# Shaping a nanobody against an NTR domain-containing protein

Target, an NTR domain-containing protein from Clupeoidei: MRLDVYWLAALALCLVVLSPHADADDRVKCPEKCSPQKAGVRSLAELAKEACSKSMKFAYQVQVENVESTSSTDAYNVTVLESFKEGGVEDPIDETRVFLSRPTCKTNLNLKTGGIYLIMGKNAQQVAGKYHYLFDDHTWVQYWPTDAEGTTNTYKNQYDNLEQFRQDMEFGCKSR

Starting nanobody: EVQLVESGGGLVQAGGSLRLSCVASGIDVDLIFMAWYRQPPGNERDWVATIDFKEKNYADSVKGRFTVSRDNAKNTLYLQMNSLEPEDTATYYCWDFLEDIWGQGTLVTVSS

Folding the sequences together gives this model.
């Protein structure tokens, strides 16, 4: 599978996704993918600081199981493999969750079935004791290479940065 | 523009039934998380039922009496309310999680 070129490009791309002529009260937006040119310093080494922000509600390693779509909605079914935010909204390790998005976000999200990603964000809303998730312009999405890919020259730096993020979050946000 | 319009409220005797409708426009009701809430006179808005992808959940006070459902062909969310009691008197609202939009509500009055 040709993952190295596309995944590296996707990880470097942080763009604001605009729907065609969005409403003035645009409370639901596509996630902004980081661009090194837009963000100043947006390295994987600094992800722990972002995850520990008080406004960040969750930080998960997920595997995308499937995507179901309508003309107005994409529903991403994911398995939460790890949960990194101490004091986040929940800790749903080994459980499935649904993340909703507008279809105009699909290209910027670039989430592939079977792929593993770091997802962290602010839009998690509790209704009747259950949390529900929405991709928006505060959501951070990054591909997480496999252990095998992490041994390759193409993915080693990306993999090592994400494993450093995992280690940084192991003791929670106080030591950061 | 996304809109939700409730209908089907009215006056009903205790023990009766009503079916509420929430017709959506500008959004497809399939696959999304939607809910019914109610606001009793002089009180805060309370959760009644959700339909969340494949699953339905109900407040304990209505479980077994109310049923939420969707009709994707009509782009409509329903609340079937059976065995109504005076305590069910409220303005009923539908709500959509994706756009965070509320309908204007439909009044249900249950007389003893």
């Amino acid at each position: 599978m040709r993952l190295d070129v596309y995944w590296l490009a996707a990880l470097a791309l942080c763009l604001v996704v605009l729907s065609p002529h969005a409403d003035a009260d645009d409370r639901v937006k596509c996630p902004e993918k980081c661009s090194p040119q837009k963000a100043g310093v947006r390295s994987l080494a600094e992800l722990a600081k972002e995850a520990c922000s008080k406004s960040m509600k969750f930080a998960y390693q997920v595997q995308v199981e499937n995507v179901e779509s309508t003309s107005s909605t994409d529903a991403y079914n994911v398995t939460v493999l790890e949960s990194f935010k101490e004091g986040g909204v929940e800790d749903p390790i080994d459980e499935t969750r649904v993340f909703l998005s507008r279809p105009t976000c699909k290209t910027n999200l670039n989430l592939k079935t079977g792929g593993i990603y770091l997802i962290m964000g602010k839009n998690a809303q509790q209704v009747a004791g259950k949390y529900h998730y929405l991709f928006d312009d505060h959501t951070w999405v990054q591909y997480w290479p496999t252990d095998a890919e992490g041994t390759t020259n193409t993915y080693k730096n990306q993999y090592d940065n994400l494993e450093q993020f995992r280690q940084d979050m192991e003791f929670g946000c106080k030591s950061r | 523009e996304v809109q939700l319009v409730e209908s089907g409220g009215g006056l009903v005797q205790a023990g009766g039934s009503l079916r509420l409708s929430c017709v959506a426009s500008g959004i497809d009701v399939d696959l999304i998380f939607m809910a019914w809430y109610r606001q009793p006179p002089g009180n805060e808005r309370d959760w009644v039922a959700t339909i969340d992808f494949k699953e339905k959940n109900y407040a304990d006070s209505v479980k077994g009496r109310f049923t939420v459902s969707r009709d994707n062909a009509k782009n409509t969310l329903y609340l079937q309310m059976n065995s109504l009691e005076p305590e069910d008197t409220a303005t009923y609202y539908c709500w959509d999680f994706l756009e965070d939009i509320w309908g204007q509500g439909t009044l249900v009055t249950v007389s003893s």

The site lies mainly on target strands, around Glu68 to Ala75, Leu100, and Gln125 to Leu134. Numbering is sequential along each chain, with no antibody scheme. All structures and changes in binding are computed, and none has been checked by experiment. Each mutant is compared with its parent, the best design so far.

## The CDR loops and the target's strands

Problem: How does Val29Tyr/Asp52Leu/Leu98Phe, one replacement in each CDR, affect the starting nanobody?

Solution: Predicted binding is improved, and this mutant becomes the parent. Tyr29 gains packing against target Arg102, while Leu52 gives up a hydrogen bond to target His132. Phe98 keeps leucine's contact with target Thr73 and adds Leu100, Ser101, Arg102 and Leu134. Broader packing plausibly helps, but the pose shifts and no replacement is isolated.

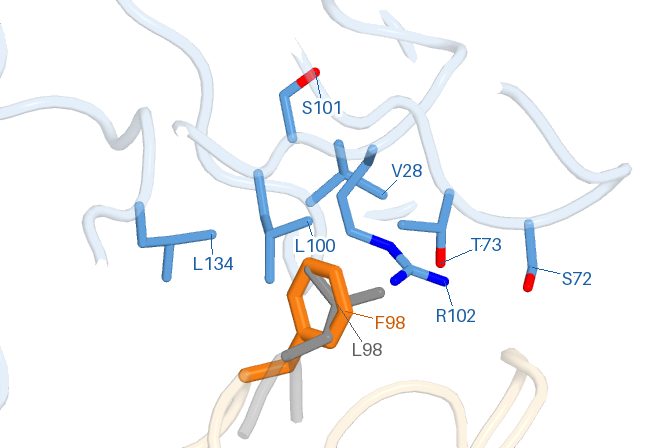
Leu98Phe, with the old side chain gray, the new one orange, and target residues including Thr73, Arg102 and Leu134 blue. Here and below, any dashes link polar atoms that lie close in one sampled model; the text goes by what most predictions agree on, which may be fewer bonds.

Problem: What follows from Ile32Tyr/Phe33Gly/Phe53Tyr in CDR1 and CDR2?

Solution: Predicted affinity is much lower, so the parent stays. Gly33 loses the ring's contacts with target Leu100, Val127 and His132. That loss probably outweighs the new hydrogen bond from Tyr53 to target Glu68.

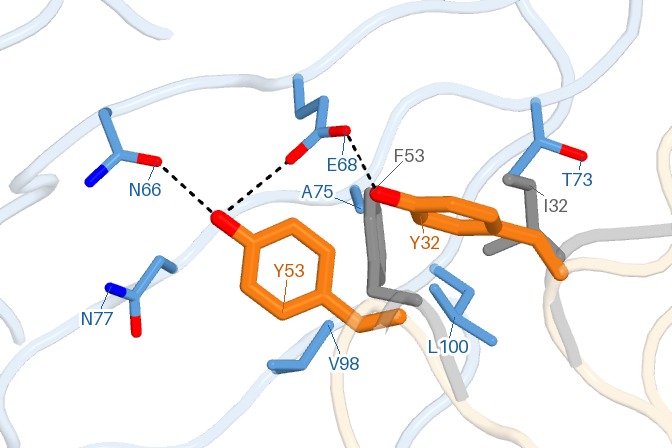
Phe53Tyr and Ile32Tyr near target Glu68 and Thr73, with the old binder overlaid on the new pose.

Problem: How does Phe33Tyr/Phe97Ile/Asp100Asn, spanning CDR1 and CDR3, fare?

Solution: It is far inferior by the score and is dropped. In the parent, Phe33 and Phe97 both meet target Leu100 and His132. The mutant cannot be placed reliably, so there are no new contacts to explain the result.

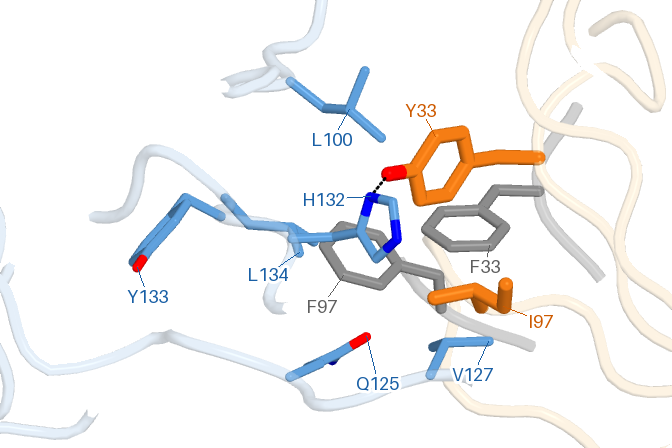
Phe97Ile and Phe33Tyr with target Leu100, Gln125 and His132.

Problem: What does Ile32Val/Phe53Leu do in CDR1 and CDR2?

Solution: The pair is predicted to be advantageous and is carried forward. Val32 retains target Thr73 and Leu53 retains target Glu68, while their contacts with target Thr70, and that of position 53 with target Ala75, disappear. Smaller side chains may fit more easily, though the contacts alone do not explain the gain.

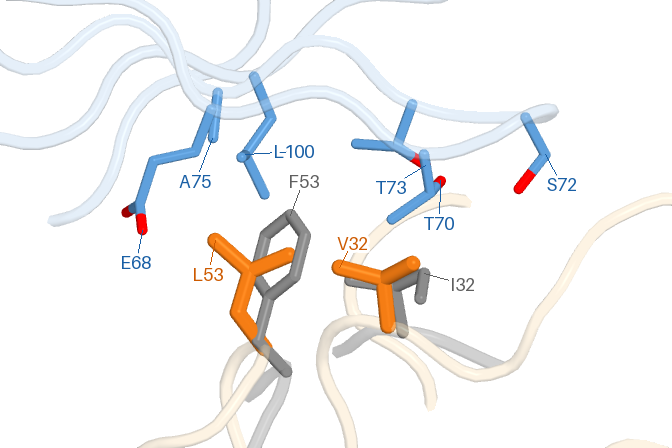
Phe53Leu and Ile32Val beside target Glu68, Thr70 and Thr73.

Problem: How does the CDR1 mutant Val32Leu/Phe33Tyr compare?

Solution: Predicted binding is greatly reduced, and the parent stands. Position 32 moves from target Thr73 to Thr70. Tyr33 keeps target Leu100 and reaches Thr73 but loses Val127 and His132, suggesting that the added bulk seats the loop less well.

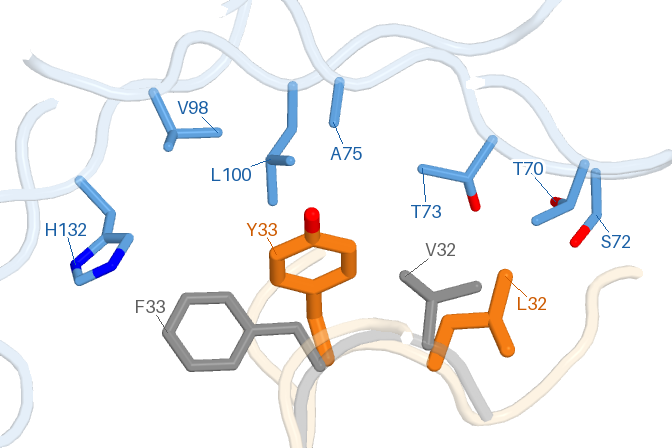
Phe33Tyr and Val32Leu with target Thr70, Thr73, Leu100 and His132.

Problem: What is the effect of Leu53Tyr/Phe97Leu in CDR2 and CDR3?

Solution: It is predicted to be severely damaging and is discarded. Phe97 lies against target Leu100, Gln125, His132, Tyr133 and Leu134, whereas Leu97 meets only target Val127 in a shifted pose. A hydrogen bond from Tyr53 to target Glu68 again appears insufficient to offset a lost ring.

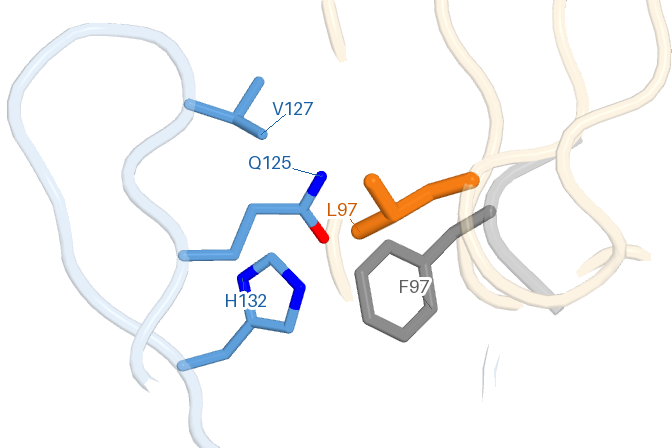
Phe97Leu near target Gln125, Val127 and His132, with the old binder overlaid on the new pose.

## CDR3 and the polar rim

Problem: What happens with Asn57Glu in CDR2?

Solution: Predicted binding is essentially unchanged, and the parent is retained. Neither side chain touches the target consistently, which probably explains why the added charge matters little.

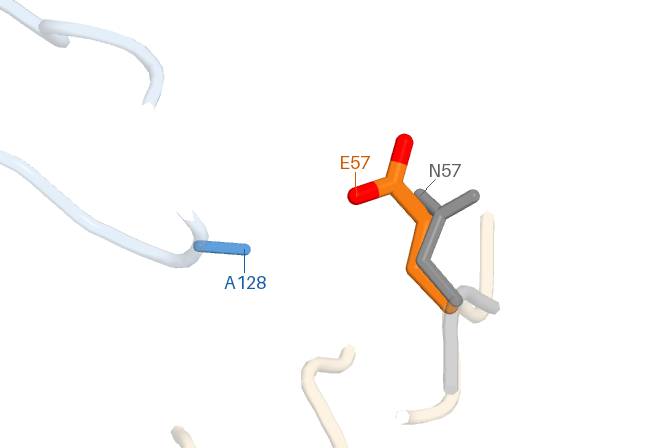
Asn57Glu with target Ala128.

Problem: How does Asp28Asn/Phe98His, in CDR1 and CDR3, perform?

Solution: It is inferior by the score and is not kept. Asn28 loses a salt bridge to target Arg27, though it also removes a like charge near target Asp25. His98 hydrogen-bonds to target Arg102 but loses Thr73, Leu100 and Leu134. A smaller, polar ring may suit those leucines poorly, but either replacement could contribute.

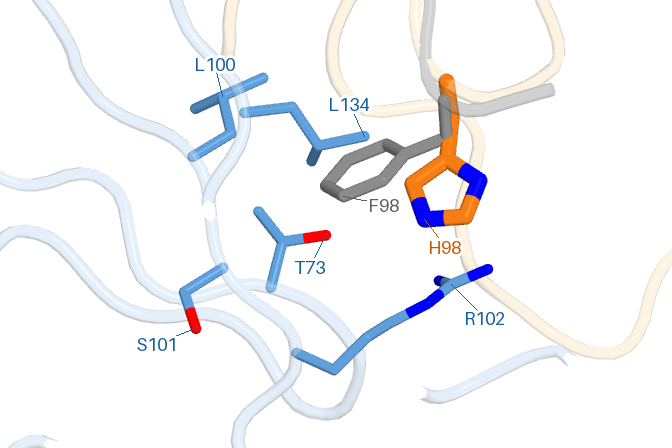
Phe98His with target Thr73, Leu100, Arg102 and Leu134.

Problem: What comes of shortening a CDR3 side chain with Glu99Asp?

Solution: The replacement is predicted to be tolerated, without a gain, and is not adopted. Glu99 pairs with target Arg102 in the starting design, but has no stable partner in this parent, and Asp99 finds none either.

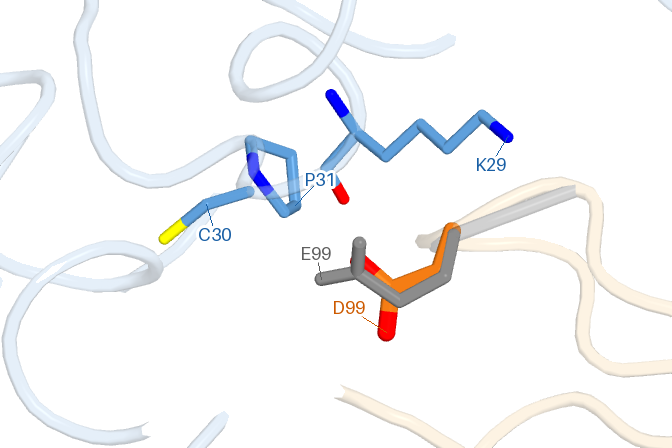
Glu99Asp with target Lys29, Cys30 and Pro31, the old binder overlaid on the new pose.

Problem: How does Asp30Leu in CDR1 affect the design?

Solution: Predicted affinity is about the same, so Asp30 stays. Both residues hydrogen-bond to target Ser72 through the backbone, which likely makes the side chain secondary. Some contacts change elsewhere with little net effect.

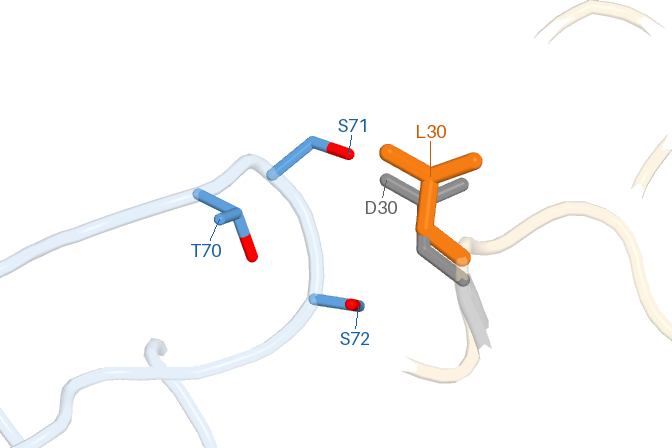
Asp30Leu beside target Thr70, Ser71 and Ser72.

Problem: What results from Lys56Ile/Asp100Asn in CDR2 and CDR3?

Solution: Predicted affinity is higher, making this the new parent. Binder Asn100 adds a hydrogen bond to the existing packing against target Gln125, and binder Asp28 gains a salt bridge to target Arg102. Position 56 has no lasting contact before or after. The amide pairing is a plausible cause, although Ile56 could act indirectly.

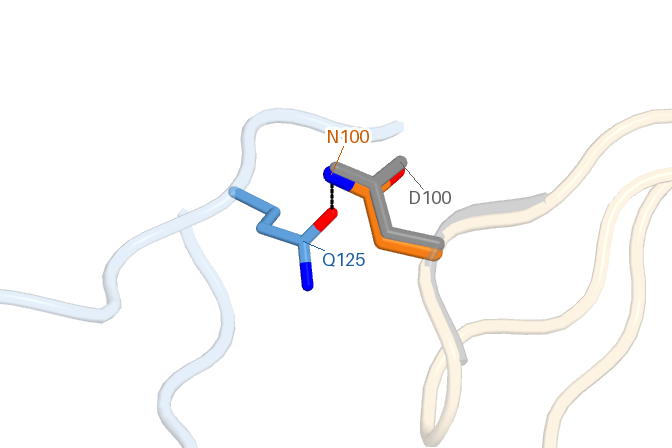
Asp100Asn beside target Gln125.

## Around target His132 and Thr73

Problem: How does Phe33Leu/Phe97Val, in CDR1 and CDR3, compare with this parent?

Solution: It is far inferior by the score and is set aside. Leu33 keeps target Leu100 and His132 but loses Val127. Val97 reaches only target Gln125 and Val127, and binder Asn100 loses its hydrogen bond. These aliphatic side chains seem unable to cover the surface that the rings span.

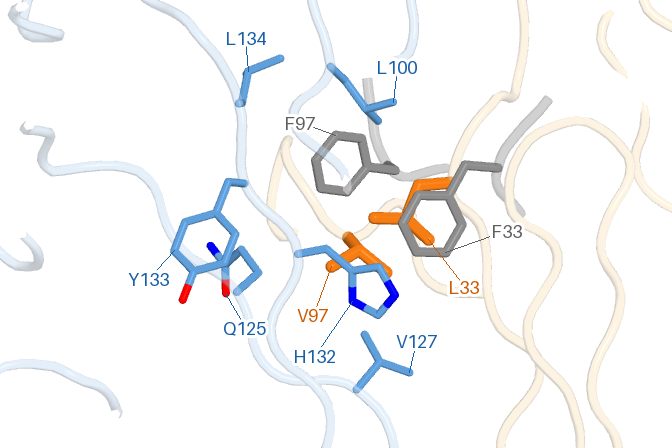
Phe97Val and Phe33Leu with target Leu100, Gln125, Val127 and His132.

Problem: What does Asp28Leu/Leu53Ser/Phe97Arg do across the three CDRs?

Solution: Predicted binding is sharply reduced, leaving the parent in place. The replaced residues supply a salt bridge to target Arg102, packing against target Glu68, and the broad aromatic contact around target His132. No dependable pose emerges for the mutant, so the cause remains unresolved.

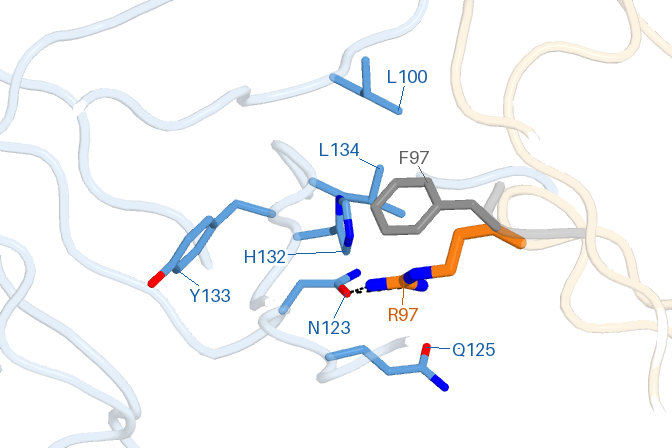
Phe97Arg with target Leu100, Gln125, His132 and Leu134.

Problem: What is the outcome of Val32Thr in CDR1?

Solution: It is superior by the score and is carried forward. Threonine resembles valine in shape and keeps the packing against target Thr73 while adding a hydrogen bond to it. That bond probably helps, as may the new contact between binder Leu53 and the same residue.

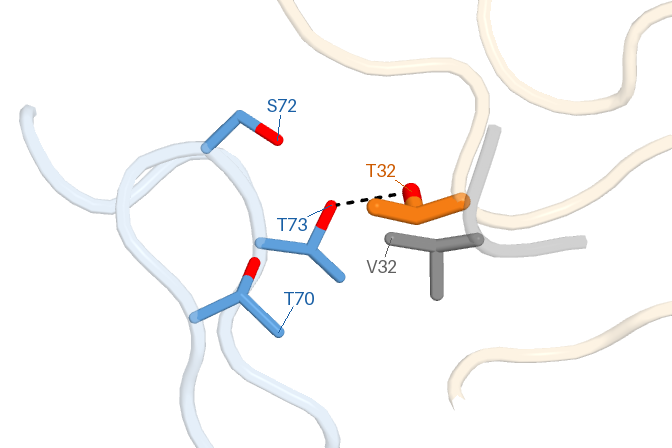
Val32Thr beside target Thr70, Ser72 and Thr73.

Problem: How does the CDR3 mutant Phe97Thr/Asn100Gly fare?

Solution: It is predicted to be strongly damaging and is rejected. Of the ring's partners, Thr97 keeps only target His132, and Gly100 loses target Gln125. The pose shifts and CDR1 loses hydrogen bonds to target Ser72 and Thr73, suggesting that CDR3 helps position the whole binder.

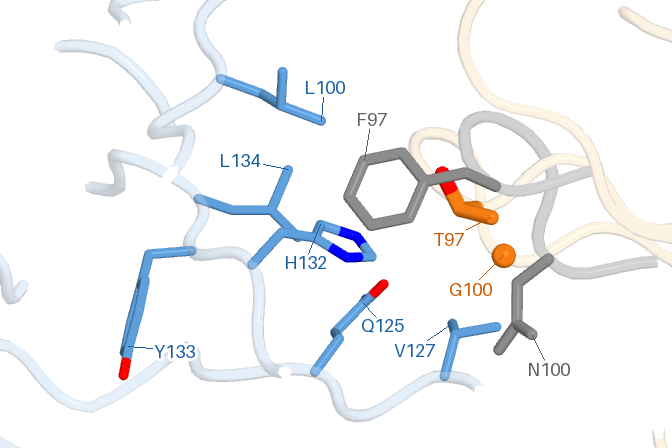
Phe97Thr and Asn100Gly with target Gln125, His132 and Leu134.

Problem: What follows from Leu52Tyr in CDR2?

Solution: Predicted affinity is far lower, and Leu52 stays. Leucine only grazes target Leu100 and His132. Tyrosine rests against target Leu100, but neighboring binder Leu53 loses target Glu68 and Thr73, so the ring may crowd the loop.

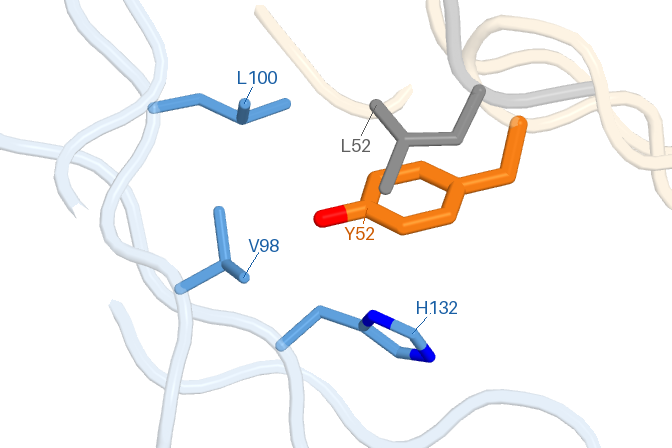
Leu52Tyr near target Val98, Leu100 and His132.

## The whole interface

The best design carries Val29Tyr/Ile32Thr/Asp52Leu/Phe53Leu/Lys56Ile/Leu98Phe/Asp100Asn. Its predicted binding is greatly improved over the start, and its interface is modelled with confidence.

Final sequence: EVQLVESGGGLVQAGGSLRLSCVASGIDYDLTFMAWYRQPPGNERDWVATILLKEINYADSVKGRFTVSRDNAKNTLYLQMNSLEPEDTATYYCWDFFENIWGQGTLVTVSS

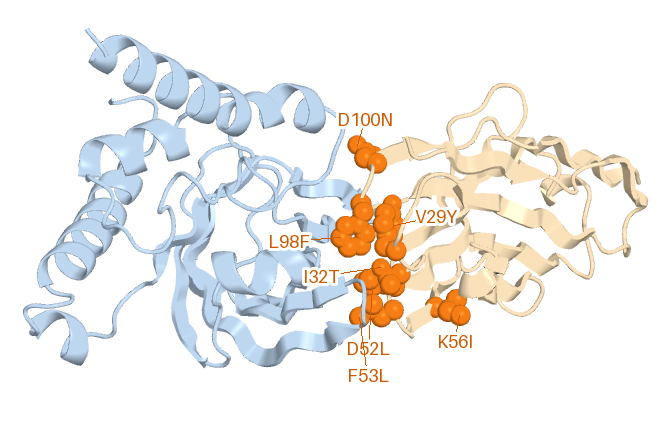
The final complex, with the target pale blue, the binder pale orange, and side chains that differ from the start as orange spheres.

The predictions favor phenylalanines at binder positions 33, 97 and 98, covering the target surface around Leu100, His132 and Leu134. Beside them, they favor neutral hydrogen-bonding side chains: Thr32 for target Thr73 and, less certainly, Asn100 for target Gln125. Tyr29 against target Arg102 and leucines at binder positions 52 and 53 also belong to favored combinations, while the replacements tried at 30, 57 and 99 matter little.

The predictions argue against tyrosine at binder position 52 and against replacing any of the three phenylalanines. Every mutant altering Phe33 or Phe97 is far inferior by the score, although each carries other replacements too.